# Side-chain edits in a minibinder for L-2-amino-thiazoline-4-carboxylic acid hydrolase

A lone tyrosine marks the binding site on this bacterial L-2-amino-thiazoline-4-carboxylic acid hydrolase, amid a largely helical surface of methionines, glycines and basic residues.

Target sequence: MKTLDEISKEELVDLENRCWMTHDGMWFYSCLKRFGIEEANRLNKSAIKGLAPFEVERTKKTVGFDKKTIETFADWRAYFSIATKLFIPSFMNVTFSFREPDVLHWEFEPNNCFAFKGMKRMGVIDRYECGVMYRVECWLDCFGVRYETRPKLDKCIMREGGLCSGDIQLLLAPGVAAHSGASG

Starting 64-residue minibinder: GSSDFDKDLLAAALRFLENSGNEEDVEAILFLVAMFGDDDDEDTKKVIKILEEMLKEYRRKKRR

The predicted pose of the binder on its target:
Amino acid sequence: MKTLDEISKEELVDLENRCWMTHDGMWFYSCLKRFGIEEANRLNKSAIKGLAPFEVERTKKTVGFDKKTIETFADWRAYFSIATKLFIPSFMNVTFSFREPDVLHWEFEPNNCFAFKGMKRMGVIDRYECGVMYRVECWLDCFGVRYETRPKLDKCIMREGGLCSGDIQLLLAPGVAAHSGASG
Amino acid sequence: GSSDFDKDLLAAALRFLENSGNEEDVEAILFLVAMFGDDDDEDTKKVIKILEEMLKEYRRKKRR
Repeated sequence: MKTLDEISKEELVDLENRCWMTHDGMWFYSCLKRFGIEEANRLNKSAIKGLAPFEVERTKKTVGFDKKTIETFADWRAYFSIATKLFIPSFMNVTFSFREPDVLHWEFEPNNCFAFKGMKRMGVIDRYECGVMYRVECWLDCFGVRYETRPKLDKCIMREGGLCSGDIQLLLAPGVAAHSGASG
Repeated sequence: GSSDFDKDLLAAALRFLENSGNEEDVEAILFLVAMFGDDDDEDTKKVIKILEEMLKEYRRKKRR
């Protein structure tokens, strides 16, 4: 049996996330079964929204992110790069990239979003409302960042062709202009 | 390399269901295996079939 010191930080983060996501899935299932998909969507989003400020503030303190808000895209890149390693590990099959000057791009492996697979199995994928990317939007809300998500995240977009990718454009106060190249 | 469920975890889930599970437990675990399992893994496919049969049996008994 390993001691705690023999378990890597990456292994501990992975273990905690797998257990948390299993609990989240079981809770969603219970709500779905008891109340149906429309109420399960509402409860899921309410929980994600309520959790986000605690996730953000606890993470800021833990990693030493000392700004009150996101002023530049570089601030967001610094924060989000760590947040994804903590809360969106690779087994979730999503990749994030930063497209300068102000776009966060997401892309799932084809047909391999966990929520898509689960909701399709339960026969509710056409009415499921995406909680996965909603969580990221809630993090931006906690920083007071305005943004535009394309495509708009409501129903699952993977349902219509097996692909889910898009852009979250941050609407940051410019150093004078809407693009970061001018402020360099 | 993104599968959450390996052979040991699947076996543990089946043991849990055999020892103390009910119909809702079977359906919930089937949901989790769908969410986090490797769709192309043969052991995962076999376990899904087992869970489907268990669910059918619970539903058959309920209707009589």

All structures and effects described here come from computation, not experiment.

The binder initially lays its second helix across target Tyr29, Met26 and Met122, while its first and third helices reach target Arg18 and Arg121, respectively. Each design edits the best binder so far, called the incumbent. Residues belong to the binder unless marked as the target's.

Design 1. Versus the starting binder, a design with methionine in place of Phe5, glutamate in place of Asp8 and threonine in place of Ala34 is predicted to bind better. Ala34 only rested against target Arg121, whereas Thr34 also hydrogen-bonds to it and meets target Lys117 through packing and a backbone hydrogen bond. Met5 settles against target Arg18, while Glu8 has no stable partner. Asp39 gains a salt bridge to target Lys117, and Asp4 loses one to target Arg18. Threonine's small polar side chain plausibly suits this basic edge, although its effect is not isolated. All three edits are kept.

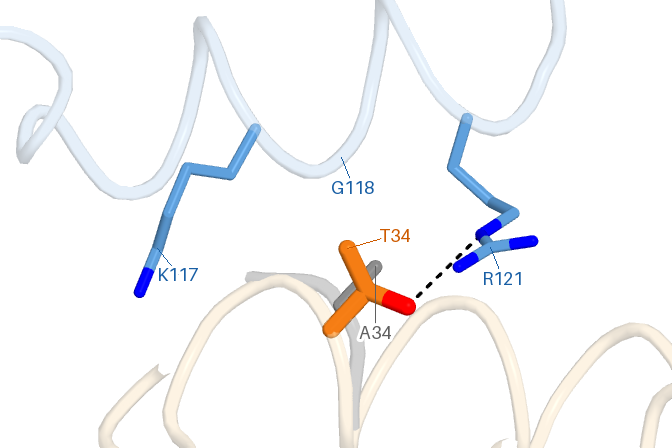
Threonine in place of Ala34 beside target Lys117 and Arg121, with the old side chain gray, the new one orange and target residues blue. In every panel, a dashed line is a polar contact in that particular model; some don't hold up in repeat predictions, and the text doesn't count them.

Design 2. Introduced together, glutamine in place of Thr34, isoleucine in place of Met35, glutamate in place of Asp39 and proline in place of Glu52 severely compromise predicted affinity. The binder cannot be placed reliably, so its new contacts are unknown. The replaced residues engaged target Phe114, Lys117, Gly118 and Arg121, and proline may also distort the third helix.

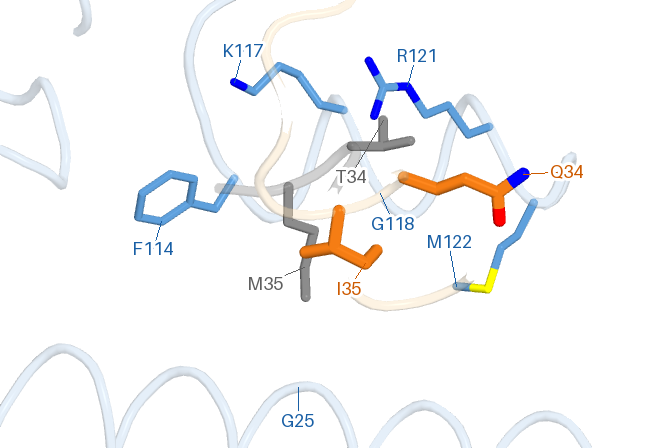
Glutamine in place of Thr34 and isoleucine in place of Met35, near target Phe114, Lys117 and Arg121.

Design 3. For aspartate in place of Met5 and arginine in place of both Glu27 and Glu52, the prediction is far weaker binding. No trustworthy bound arrangement emerges. The glutamates formed salt bridges with target Lys33 and Arg121, respectively, so reversing their charges probably turns attraction into repulsion.

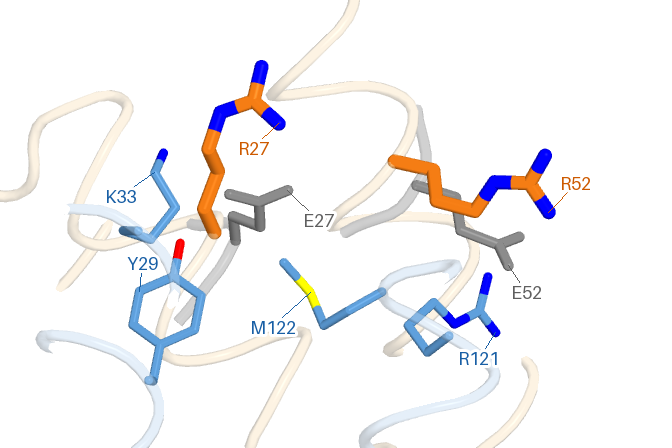
Arginine in place of Glu27 and Glu52, with target Tyr29, Lys33 and Arg121.

Design 4. In terms of predicted binding, methionine in place of Glu27, asparagine in place of Met35 and tyrosine in place of Glu52 make the binder far inferior to the incumbent. Its position on the target is again uncertain. Neutral residues cannot supply the two salt bridges, and short, polar asparagine seems a poor substitute for methionine against target Phe114 and Gly118.

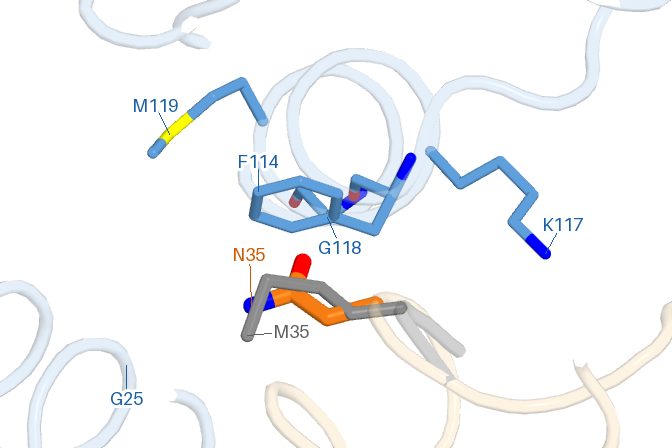
Asparagine in place of Met35, near target Phe114, Lys117 and Gly118.

Design 5. In this binder, aspartate in place of Glu24, valine in place of Ala28 and isoleucine in place of Glu52 sharply reduce modelled binding. Asp24 retains the backbone hydrogen bond to target Tyr29, and Val28 still lies against target Met26 and Tyr29. Ile52, however, only grazes target Arg121, and Met5 leaves target Arg18. The missing salt bridge at position 52 is the likeliest cause.

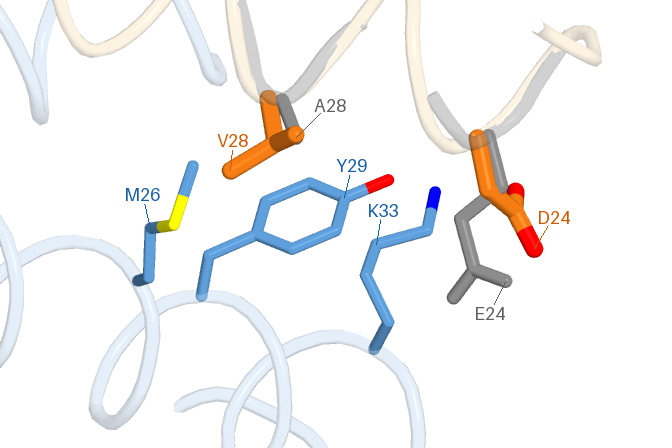
Valine in place of Ala28 and aspartate in place of Glu24, with target Met26, Tyr29 and Lys33.

Design 6. The variant with lysine in place of both Asp4 and Ala28, threonine in place of Asp6 and glutamate in place of Leu14 is expected to be better able to bind the target. Lys28 touches target Met26 and Tyr29 as alanine did, and the three first-helix positions have no lasting contact before or after. Met35 gains a backbone hydrogen bond to target Lys117, while Glu24 loses one to target Tyr29. These contacts do not clearly explain the gain. All four edits carry forward.

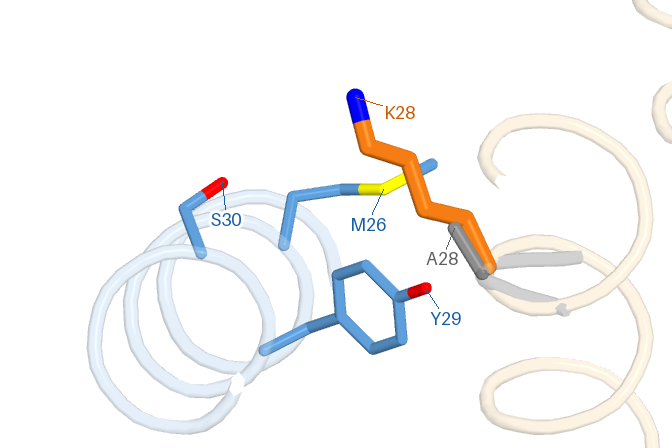
Lysine in place of Ala28, beside target Met26, Tyr29 and Ser30.

Design 7. Versus the incumbent, a design with arginine in place of Lys7 and valine in place of both Leu10 and Ala12 is predicted to bind about equally well. None of these first-helix positions steadily engages the target in either form. Met5 gains packing with target Phe91, perhaps offset by Lys4 approaching the like-charged target Arg18. The edits are not kept.

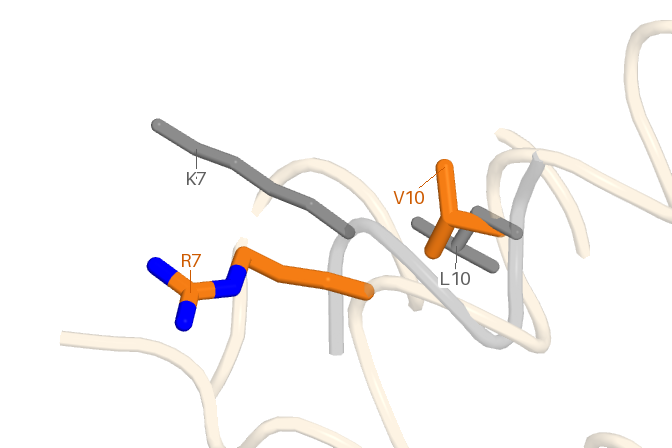
Arginine in place of Lys7 and valine in place of Leu10, with no target residue near enough to draw.

Design 8. Introduced into the incumbent, alanine in place of Glu27, glutamine in place of Lys28 and lysine in place of Arg59 give a much lower computed affinity. Glu27 hydrogen-bonded to target Tyr29, lay against target Met122 and paired with target Lys33, whereas alanine merely brushes the tyrosine. Gln28 adds a hydrogen bond to target Ser30, apparently too little to compensate. Position 59 remains without a steady partner.

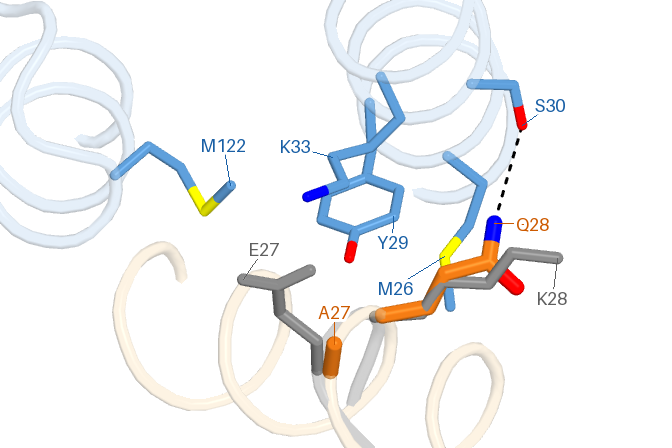
Glutamine in place of Lys28 and alanine in place of Glu27, near target Tyr29, Ser30 and Lys33.

Design 9. For methionine in place of Glu27, leucine in place of Lys28 and tryptophan in place of Ile48, the computed verdict is far worse binding. Met27 keeps only the contact with target Met122, while positions 28 and 48 contact the target much as before. Length alone therefore seems insufficient at position 27, without a carboxylate for target Tyr29 and Lys33.

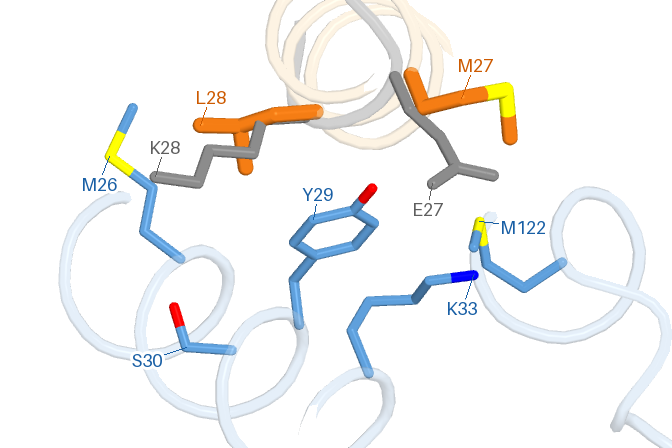
Methionine in place of Glu27 and leucine in place of Lys28, with target Tyr29, Lys33 and Met122.

Design 10. In terms of predicted binding, valine in place of both Ala12 and Thr44 and alanine in place of Gly37 make the binder superior to the incumbent. Neither valine holds a target contact, and Ala37, in the loop after the second helix, gives up a backbone hydrogen bond to target Lys117. Elsewhere, Lys4 gains a salt bridge to target Glu11 and leans on target Arg18, while Met5 reaches target Phe91. The benefit may thus be indirect, through the seating of the first helix. This design becomes the incumbent.

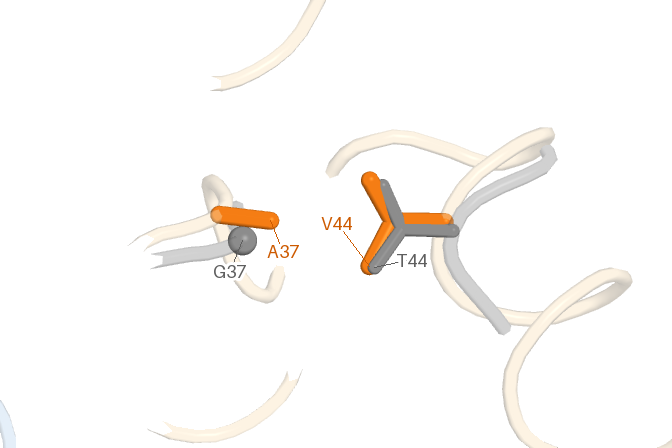
Alanine in place of Gly37 and valine in place of Thr44, with no target residue in drawing range.

Design 11. In this binder, glycine in place of both Glu27 and Phe31, aspartate in place of Met35 and tyrosine in place of Ile48 greatly reduce expected binding. The modelled complex is too uncertain to read. Phe31 spanned target Gly25, Met26, Tyr29, Gly118, Met119 and Met122. The edits probably empty this central patch, loosen the second helix and put a charge against nonpolar surface.

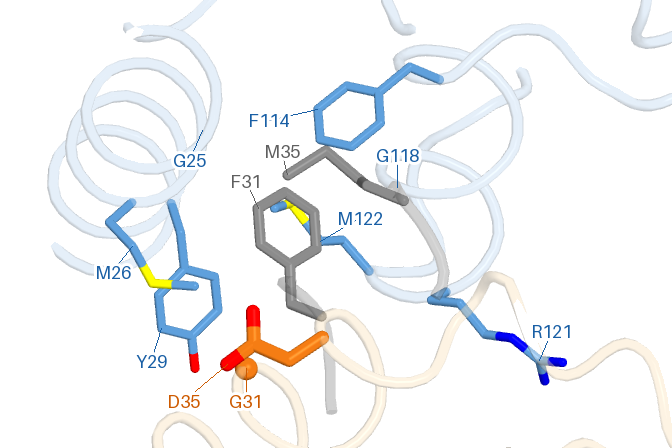
Glycine in place of Phe31 and aspartate in place of Met35, near target Tyr29, Phe114 and Gly118.

Design 12. The variant with leucine in place of Phe31, tyrosine in place of Asp39 and aspartate in place of Ile48 is predicted to be much less able to bind. Leu31 no longer reaches target Gly25, Met26 or Met119, Tyr39 forfeits the salt bridge to target Lys117, and Lys4 and Met5 lose contacts. A new salt bridge from Asp48 to target Arg121 does not rescue the design. The target's glycines likely leave a hollow that a flat ring fills better than leucine.

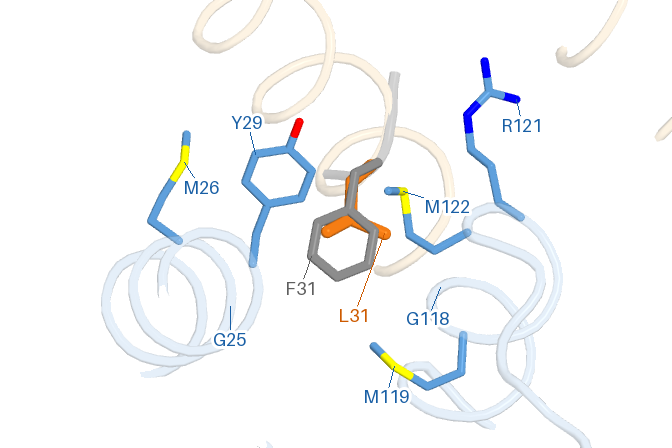
Leucine in place of Phe31, among target Gly25, Tyr29, Gly118 and Met119.

Design 13. Versus the incumbent, a design with valine in place of Lys4 and methionine in place of both Phe31 and Phe36 is computed to bind far worse. Met31 misses the same residues as leucine, again suggesting a need for the ring. Met36 keeps target Met21 but exchanges target Phe91 and Phe114 for target Arg18. Val4 lets go of target Glu11 and Arg18.

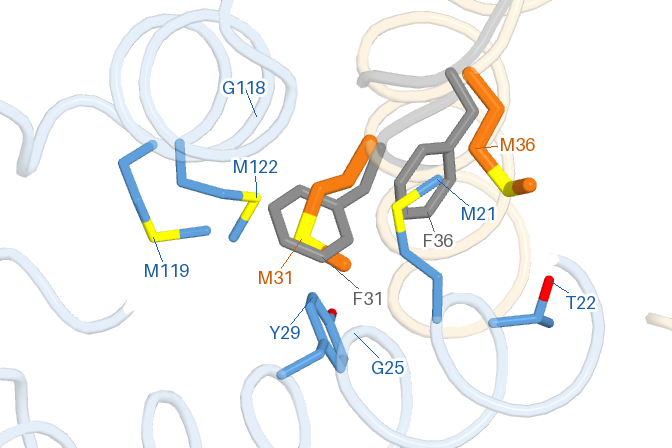
Methionine in place of Phe31 and Phe36, with target Met21, Gly25, Tyr29 and Met122.

Design 14. Introduced together, leucine in place of Lys4, glutamine in place of Lys28, serine in place of Asp39 and lysine in place of Arg59 lower predicted affinity. Packing at positions 4 and 28 persists, but the salt bridges to target Glu11 and Lys117 disappear, which may explain the decline. Design 8 shares Gln28 and Lys59 and falls further, hinting that losing Glu27 was its main cost.

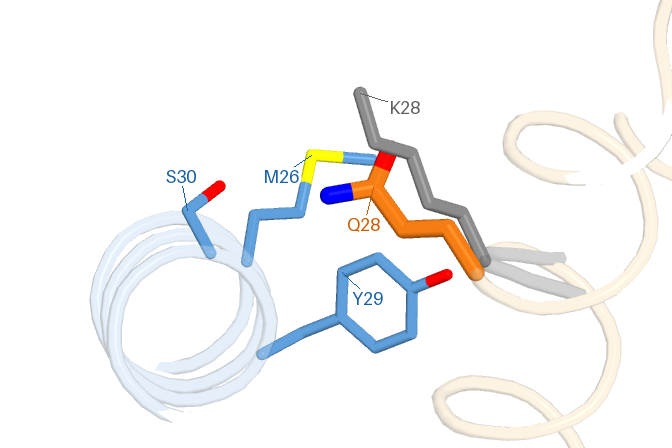
Glutamine in place of Lys28, beside target Met26, Tyr29 and Ser30.

Design 15. For phenylalanine in place of Leu32 and leucine in place of both Phe36 and Ile48, the prediction is much poorer binding. Phe32 meets target Thr22 and Met26 as leucine did, and position 48 stays marginal. Leu36 scarcely reaches target Met21 and Phe114 and loses target Phe91, while Lys4 and Met5 also shed contacts. As in design 13, lost aromatic packing at position 36 is a plausible cause.

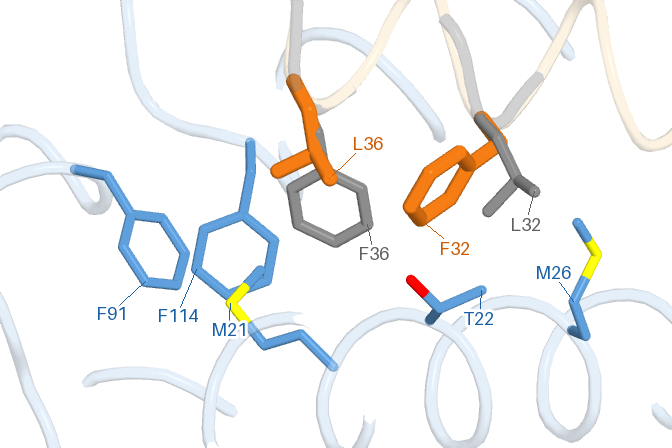
Leucine in place of Phe36 and phenylalanine in place of Leu32, near target Met21, Met26, Phe91 and Phe114.

Design 16. In terms of modelled binding, glutamine in place of Leu30, tryptophan in place of Leu32 and glutamate in place of Thr34 leave the binder far below the incumbent. No dependable placement results. Tryptophan may crowd target Thr22 and Met26, and the other edits may disturb the fit that Leu30 and Thr34 had against target Arg121.

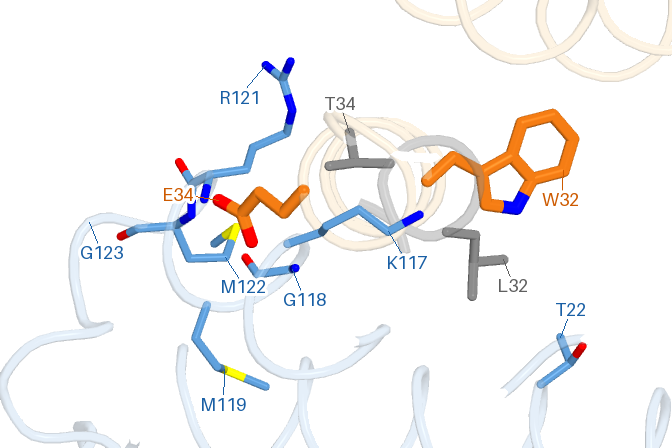
Glutamate in place of Thr34 and tryptophan in place of Leu32, overlaid on the incumbent's pose near target Thr22, Lys117 and Arg121.

Design 17. In this binder, isoleucine in place of Glu24, tryptophan in place of Leu30, asparagine in place of Leu32 and tyrosine in place of Thr34 strongly reduce predicted binding. The new contacts cannot be assigned with confidence. Two large rings may fit poorly around target Arg121, and asparagine removes nonpolar surface that faced target Thr22 and Met26.

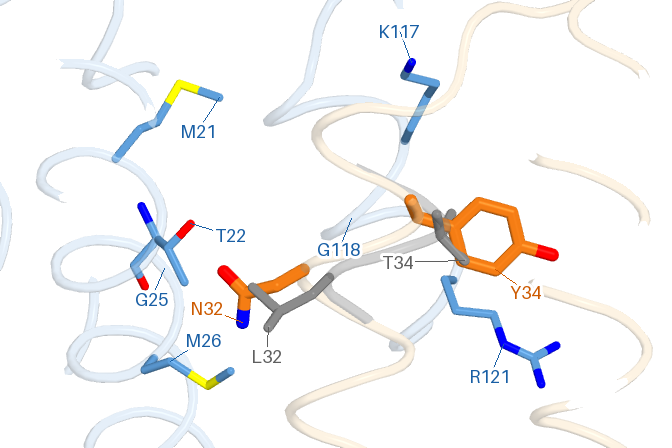
Tyrosine in place of Thr34 and asparagine in place of Leu32, with target Thr22, Met26, Lys117 and Arg121.

Design 10, which also carries the edits of designs 1 and 6, is the best overall. It is predicted to bind far better than the starting binder, through a confidently modelled interface in which Glu8 also forms a salt bridge with target Arg18.

Final sequence: GSSKMTKELLAVAERFLENSGNEEDVEKILFLVTMFADDDDEDVKKVIKILEEMLKEYRRKKRR

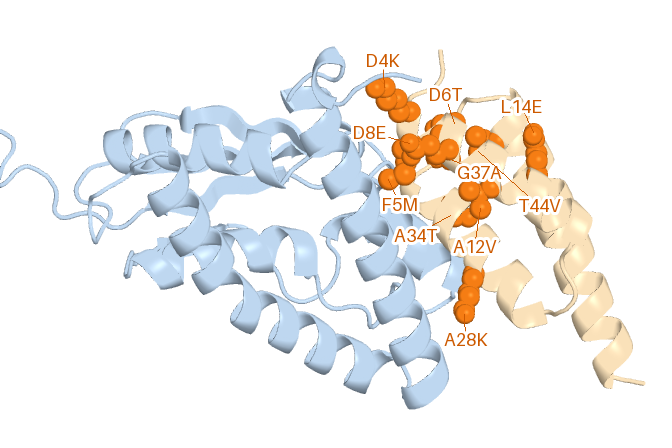
The final complex, with the target pale blue, the binder pale orange and side chains that differ from the start as orange spheres.

Because every design combines edits, preferences at single positions are inferences. The predictions favor a nonpolar face on the second helix: Phe31 over target Gly25 and Gly118, Phe36 against target Phe91 and Phe114, and Leu32 and Met35 alongside. Around it they favor acidic partners for the target's basic rim, chiefly Glu27 for target Lys33 and nearby Tyr29, and Glu52 for target Arg121, supported by Asp39 for target Lys117. Small, polar Thr34 and the first-helix contacts of Lys4, Met5 and Glu8 complete the preferred surface. The predictions disfavor neutral or positive residues at 27 and 52, nonaromatic residues at 31 and 36, short polar ones at 32 and 35, and added bulk at 32 and 34.